Nanobody variants against a bacterial DUF2190 family protein

A lysine on one strand of the target, a bacterial DUF2190 family protein, stood out in a site otherwise rich in acidic side chains and valines. All structures and binding changes described here were computed, and none was observed in an experiment.

Target sequence: MGRQIGEQLAGRSILRLPVAKGTKLVDGDIVALNAEGYAVQASKAADLVAAGAAQEHADNTAGENGDCYVRVQRGVFVLKNEGDIKETDLLKPCYFAGPDSVTLTADGSSVAGKVFAVEGDVVAVDMF

Starting nanobody: EVQLVESGGGLVQAGGSLRLSCVASGITVDSHILAWYRQPPGNERDWVATIAGKLILYADSVKGRFTVSRDNAKNTLYLQMNSLEPEDTATYYCWDQDNKIWGQGTLVTVSS

The predicted pose of the binder on its target:
């Protein structure tokens, strides 16, 4: 079994994702894929697939689906805690409560990732 | 209005140490999610470390060698870099996640 030289050493944590119609992403935004497979800013919404953090600006506000792309890094990210995630929730799934916040409440939302660490008002969320 | 200014970069021999500073204005360093990133010449920007309250996370490549700290009185975030390797050569950036604001960067060059 072979492996690509850069893949193991650098980690293959960067995705190049097509951006949804009418969407603007800024460097550092938490990104998700919508039901059609296009990148949008994370939000409290159903049917999103968490992707990671945008590594650049990508402005598709005037384009159609996939007219531009955004580089997105997979990894562990610190998001705001809605207040309901505790250290006893380690490794449980958590859900988007907003573009940069998470909760244990799944209703009307999508999995953001797994709880990696908890410290009061912030949660490290595993989005590998 | 929010401004982050990095300093402390320079040329250092492999195995050496360097401390980077990020002076903040318009925010308080103890109330925001702050991070260090680095961009090696011609390469992707790499996450180095994040500090949020008492939570500190490090990239595996720097864990044990780099330490993040804050001085709230000086409103400054620090990155202490020890046991530097040529692979640590990069422009280092301070980042305020809450406002999505980057500093201008400070160049670190590690020579063999």
């Amino acid at each position: 079994m072979g492996r690509q030289i850069g893949e193991q050493l650098a980690g293959r944590s960067i995705l190049r994702l097509p951006v949804a119609k009418g969407t603007k992403l800024v460097d550092g935004d938490i990104v998700a894929l919508n039901a059609e497979g296009y990148a949008v800013q994370a939000s409290k919404a159903a049917d999103l697939v968490a992707a990671g953090a945008a590594q650049e600006h990508a402005d598709n506000t005037a384009g159609e689906n996939g007219d531009c792309y955004v580089r997105v890094q997979r990894g562990v990210f610190v998001l705001k805690n809605e207040g309901d995630i505790k250290e006893t929730d380690l490794l449980k799934p958590c859900y988007f409560a907003g573009p940069d916040s998470v909760t244990l409440t799944a209703d009307g939302s999508s999995v953001a990732g797994k709880v990696f660490a908890v410290e009061g008002d912030v949660v490290a969320v595993d989005m590998f | 209005e929010v401004q982050l200014v990095e300093s402390g970069g320079g040329l250092v021999q492999a195995g050496g140490s360097l401390r980077l500073s990020c002076v903040a204005s318009g925010i308080t360093v103890d109330s925001h999610i702050l991070a260090w990133y680095r961009q090696p010449p011609g390469n992707e920007r790499d996450w180095v470390a994040t500090i949020a309250g008492k939570l500190i996370l490090y990239a595996d490549s720097v864990k044990g060698r780099f330490t993040v700290s804050r001085d709230n009185a000086k409103n400054t975030l620090y990155l202490q870099m020890n046991s530097l390797e040529p692979e640590d050569t990069a422009t280092y950036y301070c980042w305020d996640q809450d406002n999505k604001i980057w500093g201008q960067g400070t160049l670190v060059t590690v020579s063999s």

Numbering ran sequentially along each chain, not by an antibody scheme, and every replacement was in the binder. At the start, the binder's CDR2 covered target V78, E119 and V122, while its CDR3 formed salt bridges with target D29 and that lysine, K80.

The first variant combined L55N in CDR2 with K100R in CDR3. L55 had rested on target V78, E119 and V122, and K100 had touched target G28 and paired with D29. On a quick pass, the pair seemed to help predicted binding, and both replacements were kept. N55 touched only E119, while R100 held the D29 salt bridge and reached target V26. The pose shifted, bringing binder W47 and L57 onto V78. That new seating may have helped, though neither replacement could be credited alone.

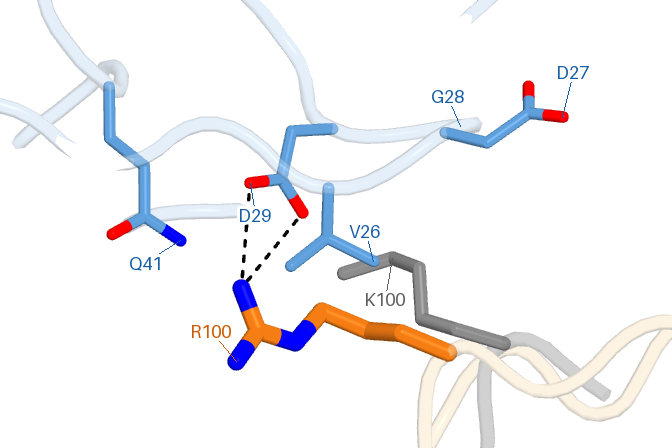
K100R near target V26, G28 and D29, with the old side chain gray, the new one orange and target residues blue. Throughout, dashed lines are the polar contacts of just the one model drawn; a bond that most other predictions lack is treated as absent in the text.

Next came Y58F and D98R. Y58 had made no lasting contact, whereas D98 had formed a salt bridge with target K80, close to target D100. With these applied, binding was predicted to go down sharply. No reliable pose emerged, plausibly because arginine set a positive charge against K80.

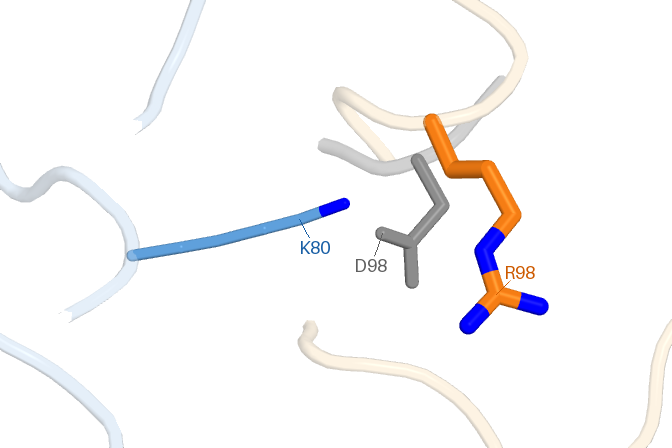
D98R beside target K80, laid onto the earlier pose.

D98R was then paired with N55L, changing the partners of target K80 and E119, respectively. When they were introduced, modelled binding weakened greatly. The binder could not be placed with confidence. Leucine at 55 had been compatible with the starting pose, so the charge reversal was the stronger suspect.

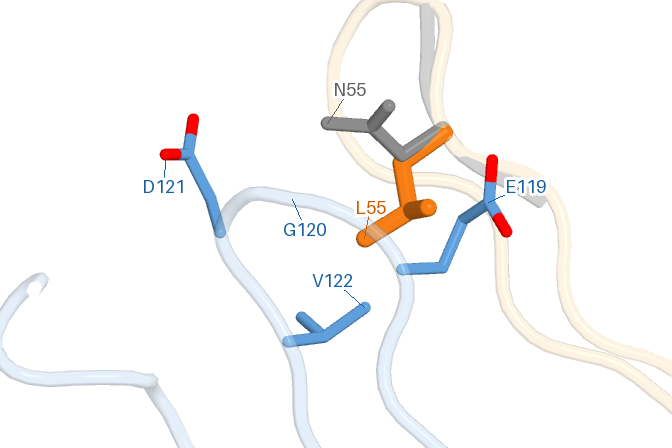
N55L near target E119 and V122, laid onto the earlier pose.

A52W and N55H changed CDR2 residues that had lain against target V122 and E119. For this variant, binding was expected to fall far below the running best. Its pose was uncertain. Tryptophan may have been too large for the space that alanine filled.

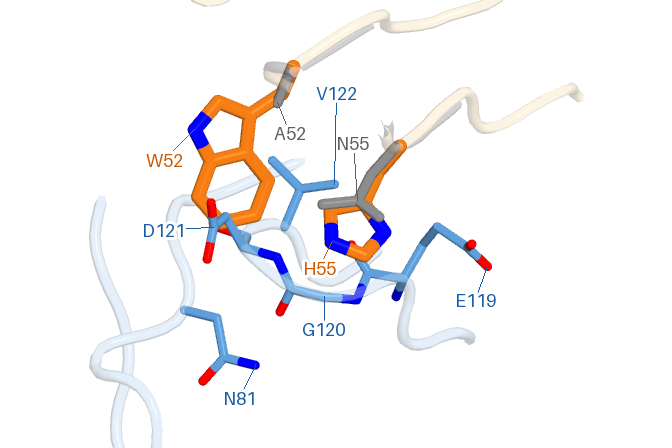
A52W and N55H near target E119 and V122, laid onto the earlier pose.

N55Q came with L57Y. Both old residues had touched target E119, and L57 had also covered V78 and V122. With these in place, the binder badly underperformed the running best in prediction. No dependable structure resulted; perhaps the longer amide and the rigid ring crowded the target's strands.

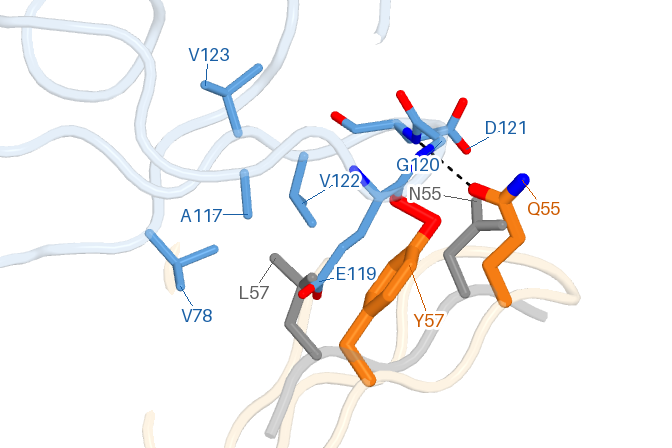
L57Y and N55Q near target V78, E119 and V122.

S31K altered a CDR1 residue with no regular partner, and N55I altered the contact with target E119. At a glance, the pair seemed to hurt predicted binding severely. K31 found no partner either, while I55 spread over target A117, V118 and E119. The pose shifted and binder W47 and L57 left target V78, suggesting that isoleucine gained its contacts at its neighbors' expense.

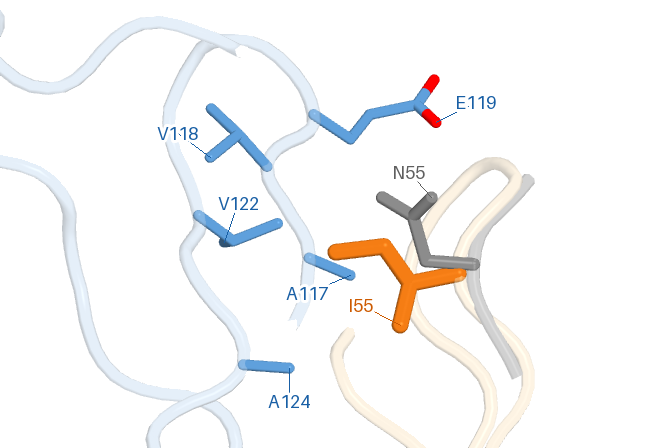
N55I near target A117, V118 and E119, with the old binder laid onto the new pose.

N55G and D98T replaced the amide against target E119 and the acid paired with target K80. Applying them sent computed binding steeply down. The binder had no clear placement. Threonine could not form the salt bridge, and glycine may have loosened CDR2.

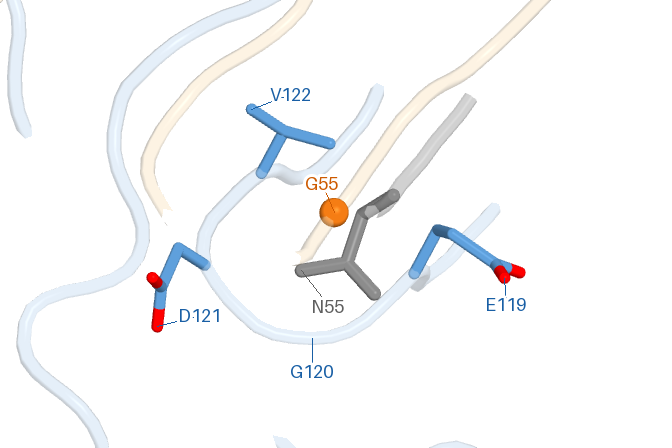
N55G near target E119, G120, D121 and V122.

I33V and D98M both concerned target K80, which I33 in CDR1 had leaned on and D98 had paired with. With them introduced, binding was predicted to weaken greatly. The pose was unresolved, possibly because K80 lost its countercharge and some nonpolar cover together.

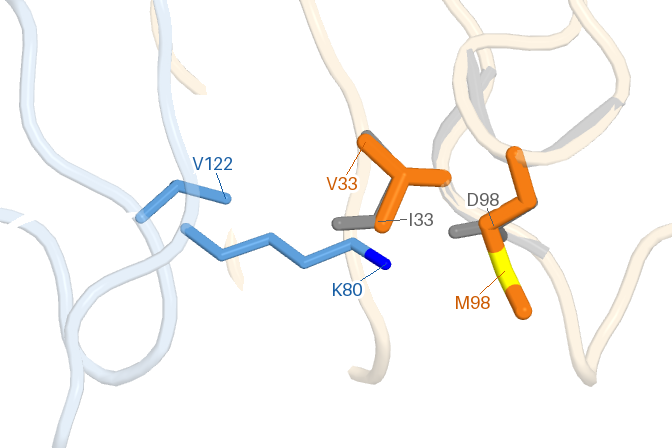
D98M and I33V near target K80 and V122, laid onto the earlier pose.

I56Y and A59F put aromatic rings into CDR2, where I56 had only grazed target E119 and A59 had no stable contact. Binding was expected to decrease markedly relative to the running best. Y56 still grazed E119, F59 brushed target F116, and binder E44 met target Q73. These small changes did not explain the loss.

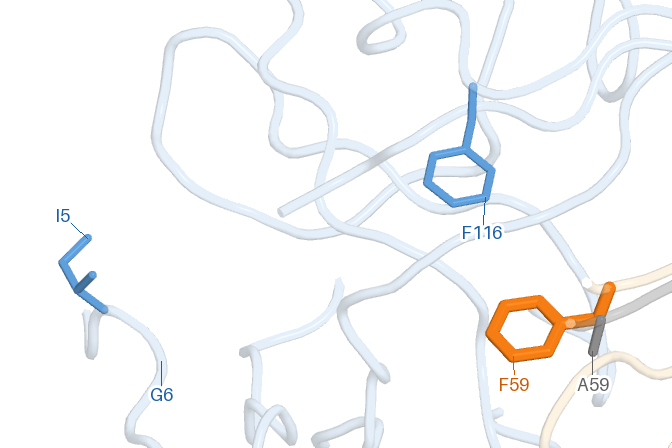
A59F near target I5, G6 and F116.

V29I was combined with L57M. V29 had no steady partner, while L57 had lain on target V78, E119 and V122. With both in place, the binder outperformed the running best in prediction, and they were carried forward. I29 stayed out of contact, but M57 kept leucine's partners and added target A117, V118 and A124. Flexible methionine probably fitted this largely nonpolar patch better, even though binder R45 and Q97 lost hydrogen bonds elsewhere. It was not tested alone, however.

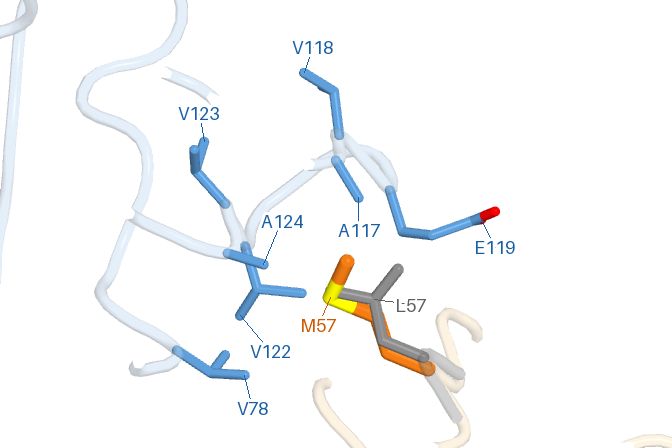
L57M among target V78, A117, V118, E119, V122 and A124.

N55H and D98W placed rings where the binder had touched target E119 and paired with K80. A quick pass suggested heavy damage to predicted binding. No trustworthy pose was found. Tryptophan offered K80 bulk without a countercharge, a likely contributor.

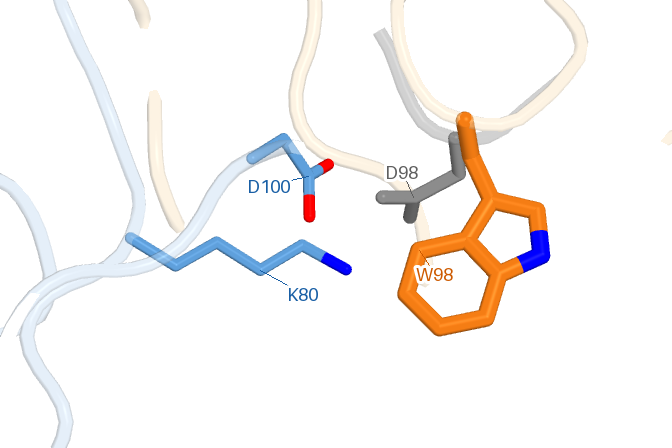
D98W near target K80 and D100, laid onto the earlier pose.

N55S accompanied R100Y. N55 had touched target E119, and R100 had rested on target V26 while pairing with D29. Once these were applied, modelled binding went far down. The binder's position was uncertain, and tyrosine's inability to replace the D29 salt bridge may have mattered.

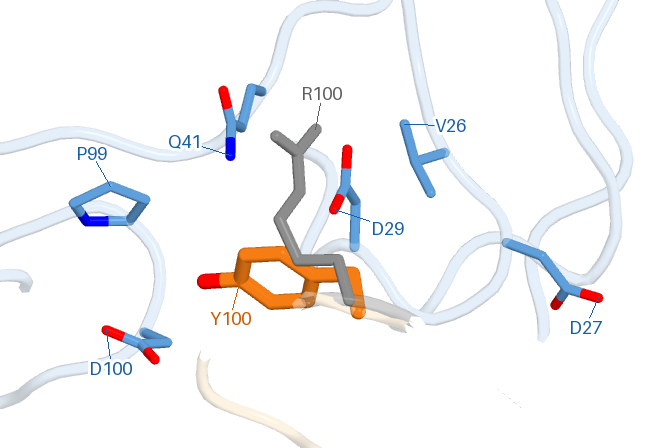
R100Y near target V26, D27 and D29, laid onto the earlier pose.

N55W and M57L changed the contact with target E119 and the methionine spanning target V78, V118 and A124. Introducing them weakened predicted binding substantially. There was no convincing pose. Leucine presumably gave up methionine's reach, and tryptophan may have crowded the loop.

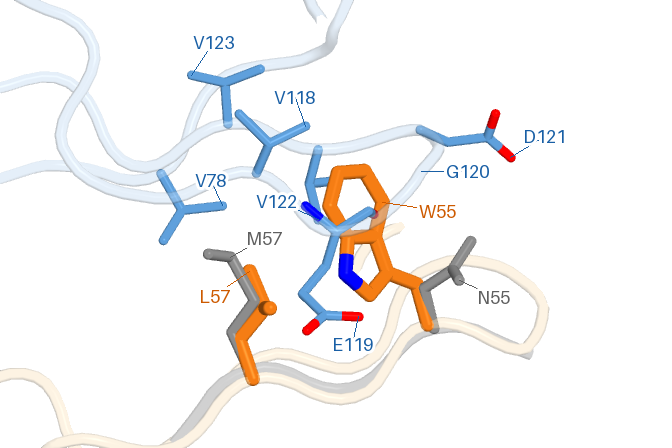
N55W and M57L near target V78, E119 and V122, laid onto the earlier pose.

I33L was tried with M57P. I33 had touched target K80 and V122, and M57 had covered the patch around V122. Binding of this variant was expected to drop well below the running best. It could not be reliably positioned. Proline probably removed much of the packing and may have distorted the backbone.

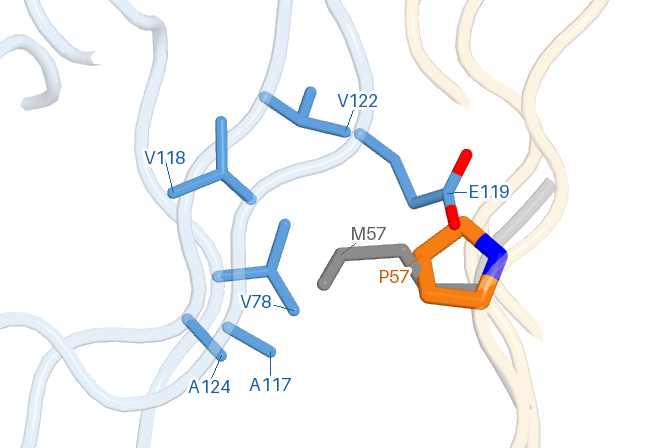
M57P near target V78, V118 and V122, laid onto the earlier pose.

I33F and D98S replaced the isoleucine against target K80 and V122 and the aspartate paired with K80. So changed, the binder was predicted to underperform the running best by a wide margin. No settled pose emerged. The missing charge was again a plausible cause, as was the larger side chain at 33.

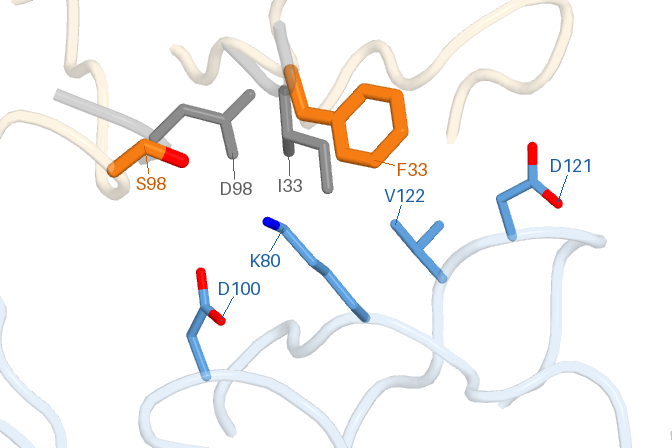
I33F and D98S near target K80, D100 and V122, laid onto the earlier pose.

G53K and A59S changed CDR2 residues that had made no consistent contact. On a quick look, they seemed to help computed binding, and both joined the running best. Binder K53 and its neighbor K54 gained backbone hydrogen bonds with target D121, while S59 remained unengaged and binder I33 left target V122. Anchoring CDR2 to the D121 loop may have supplied the gain, though the replacements were not separated.

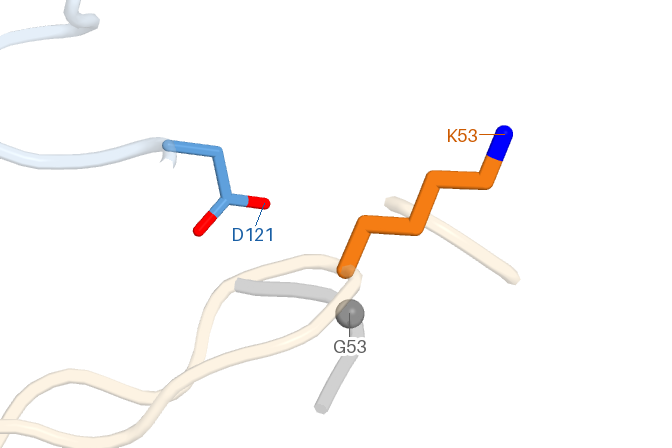
G53K beside target D121.

D98E and R100M altered both CDR3 salt bridges, to target K80 and D29. With the pair applied, binding was predicted to go down steeply. The binder adopted a different pose, with E98 just brushing target D27 and M100 against target A53, Q55 and Q73. A longer acid at 98 was apparently not enough to hold CDR3 in place without the positive charge at 100.

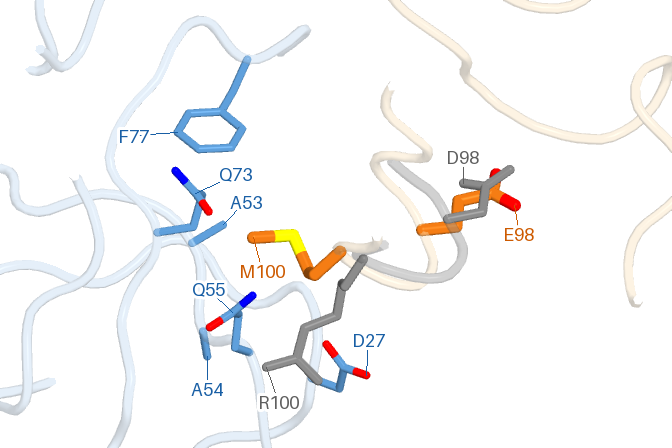
R100M and D98E near target D27, A53, Q55 and Q73, with the old binder laid onto the new pose.

N55I was combined with M57L. N55 had touched target E119, and M57 by then covered target A117 to E119 and V122 to A124. When these were introduced, computed binding weakened greatly. In a shifted pose, I55 took over much of methionine's patch and L57 moved to target V76. Binder W47 and T50 left target V78, and K53 lost its bond to target D121. Isoleucine at 55 again seemed to pull CDR2 out of register.

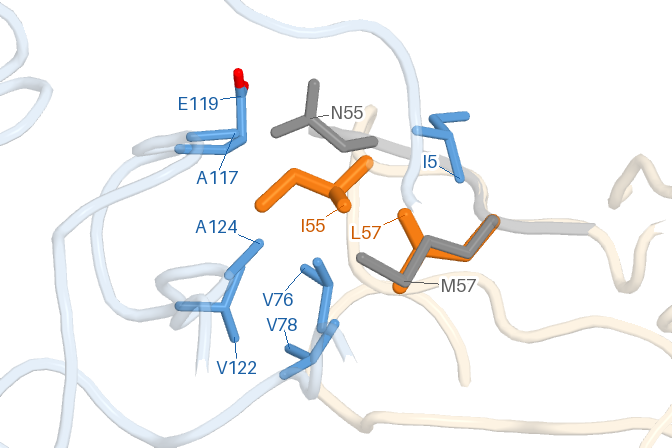
N55I and M57L near target V76, E119 and V122, with the old binder laid onto the new pose.

M57R and R100L replaced the methionine on that same patch and the arginine that met target V26 and D29. Binding was expected to decrease drastically relative to the running best. No pose was well supported. A charge on a mostly nonpolar surface and the removal of D29's partner were both plausible causes.

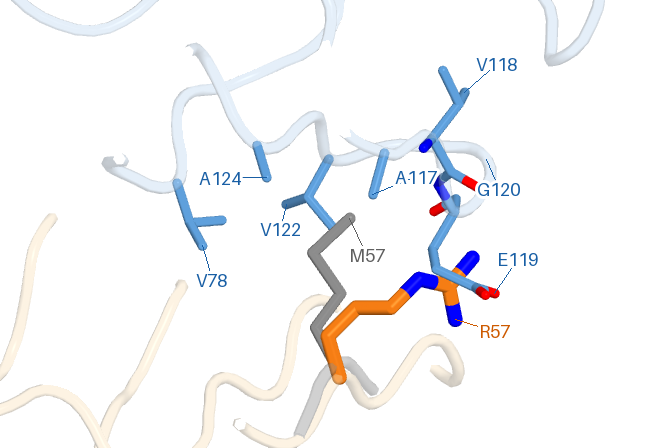
M57R near target V118, E119 and V122, laid onto the earlier pose.

The best design overall carried V29I, G53K, L55N, L57M, A59S and K100R. It was predicted to bind far better than the start, with a confidently modelled interface.

Final nanobody: EVQLVESGGGLVQAGGSLRLSCVASGITIDSHILAWYRQPPGNERDWVATIAKKNIMYSDSVKGRFTVSRDNAKNTLYLQMNSLEPEDTATYYCWDQDNRIWGQGTLVTVSS

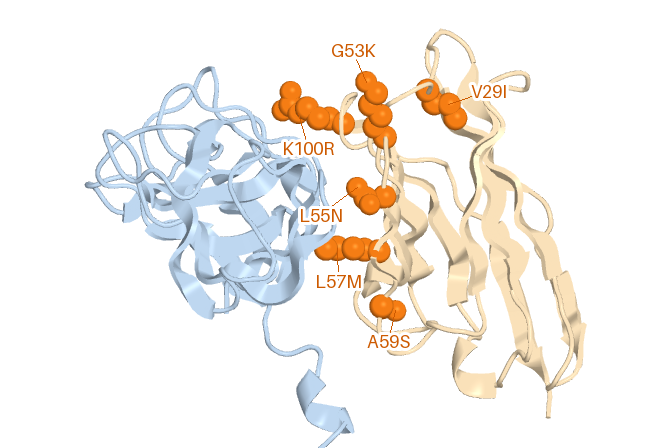
The final complex, with the target pale blue, the binder pale orange and side chains that differ from the start as orange spheres.

The predictions favored complementary charges in the binder's CDR3: aspartate at 98 for target K80, and arginine at 100 for target D29. In CDR2 they favored methionine at 57 across the patch around target V118 and V122, asparagine at 55 against target E119, a small residue at 52, and backbone hydrogen bonds between the lysines at 53 and 54 and target D121. Binder I33 on target K80, W47 and T50 on target V78, and R45 and W102 at target D27 supported that core. Because replacements came in pairs, these individual preferences remained inferences. The predictions argued against disturbing either CDR3 salt bridge, exchanging N55, adding aromatic bulk to CDR2, or putting proline or arginine at 57.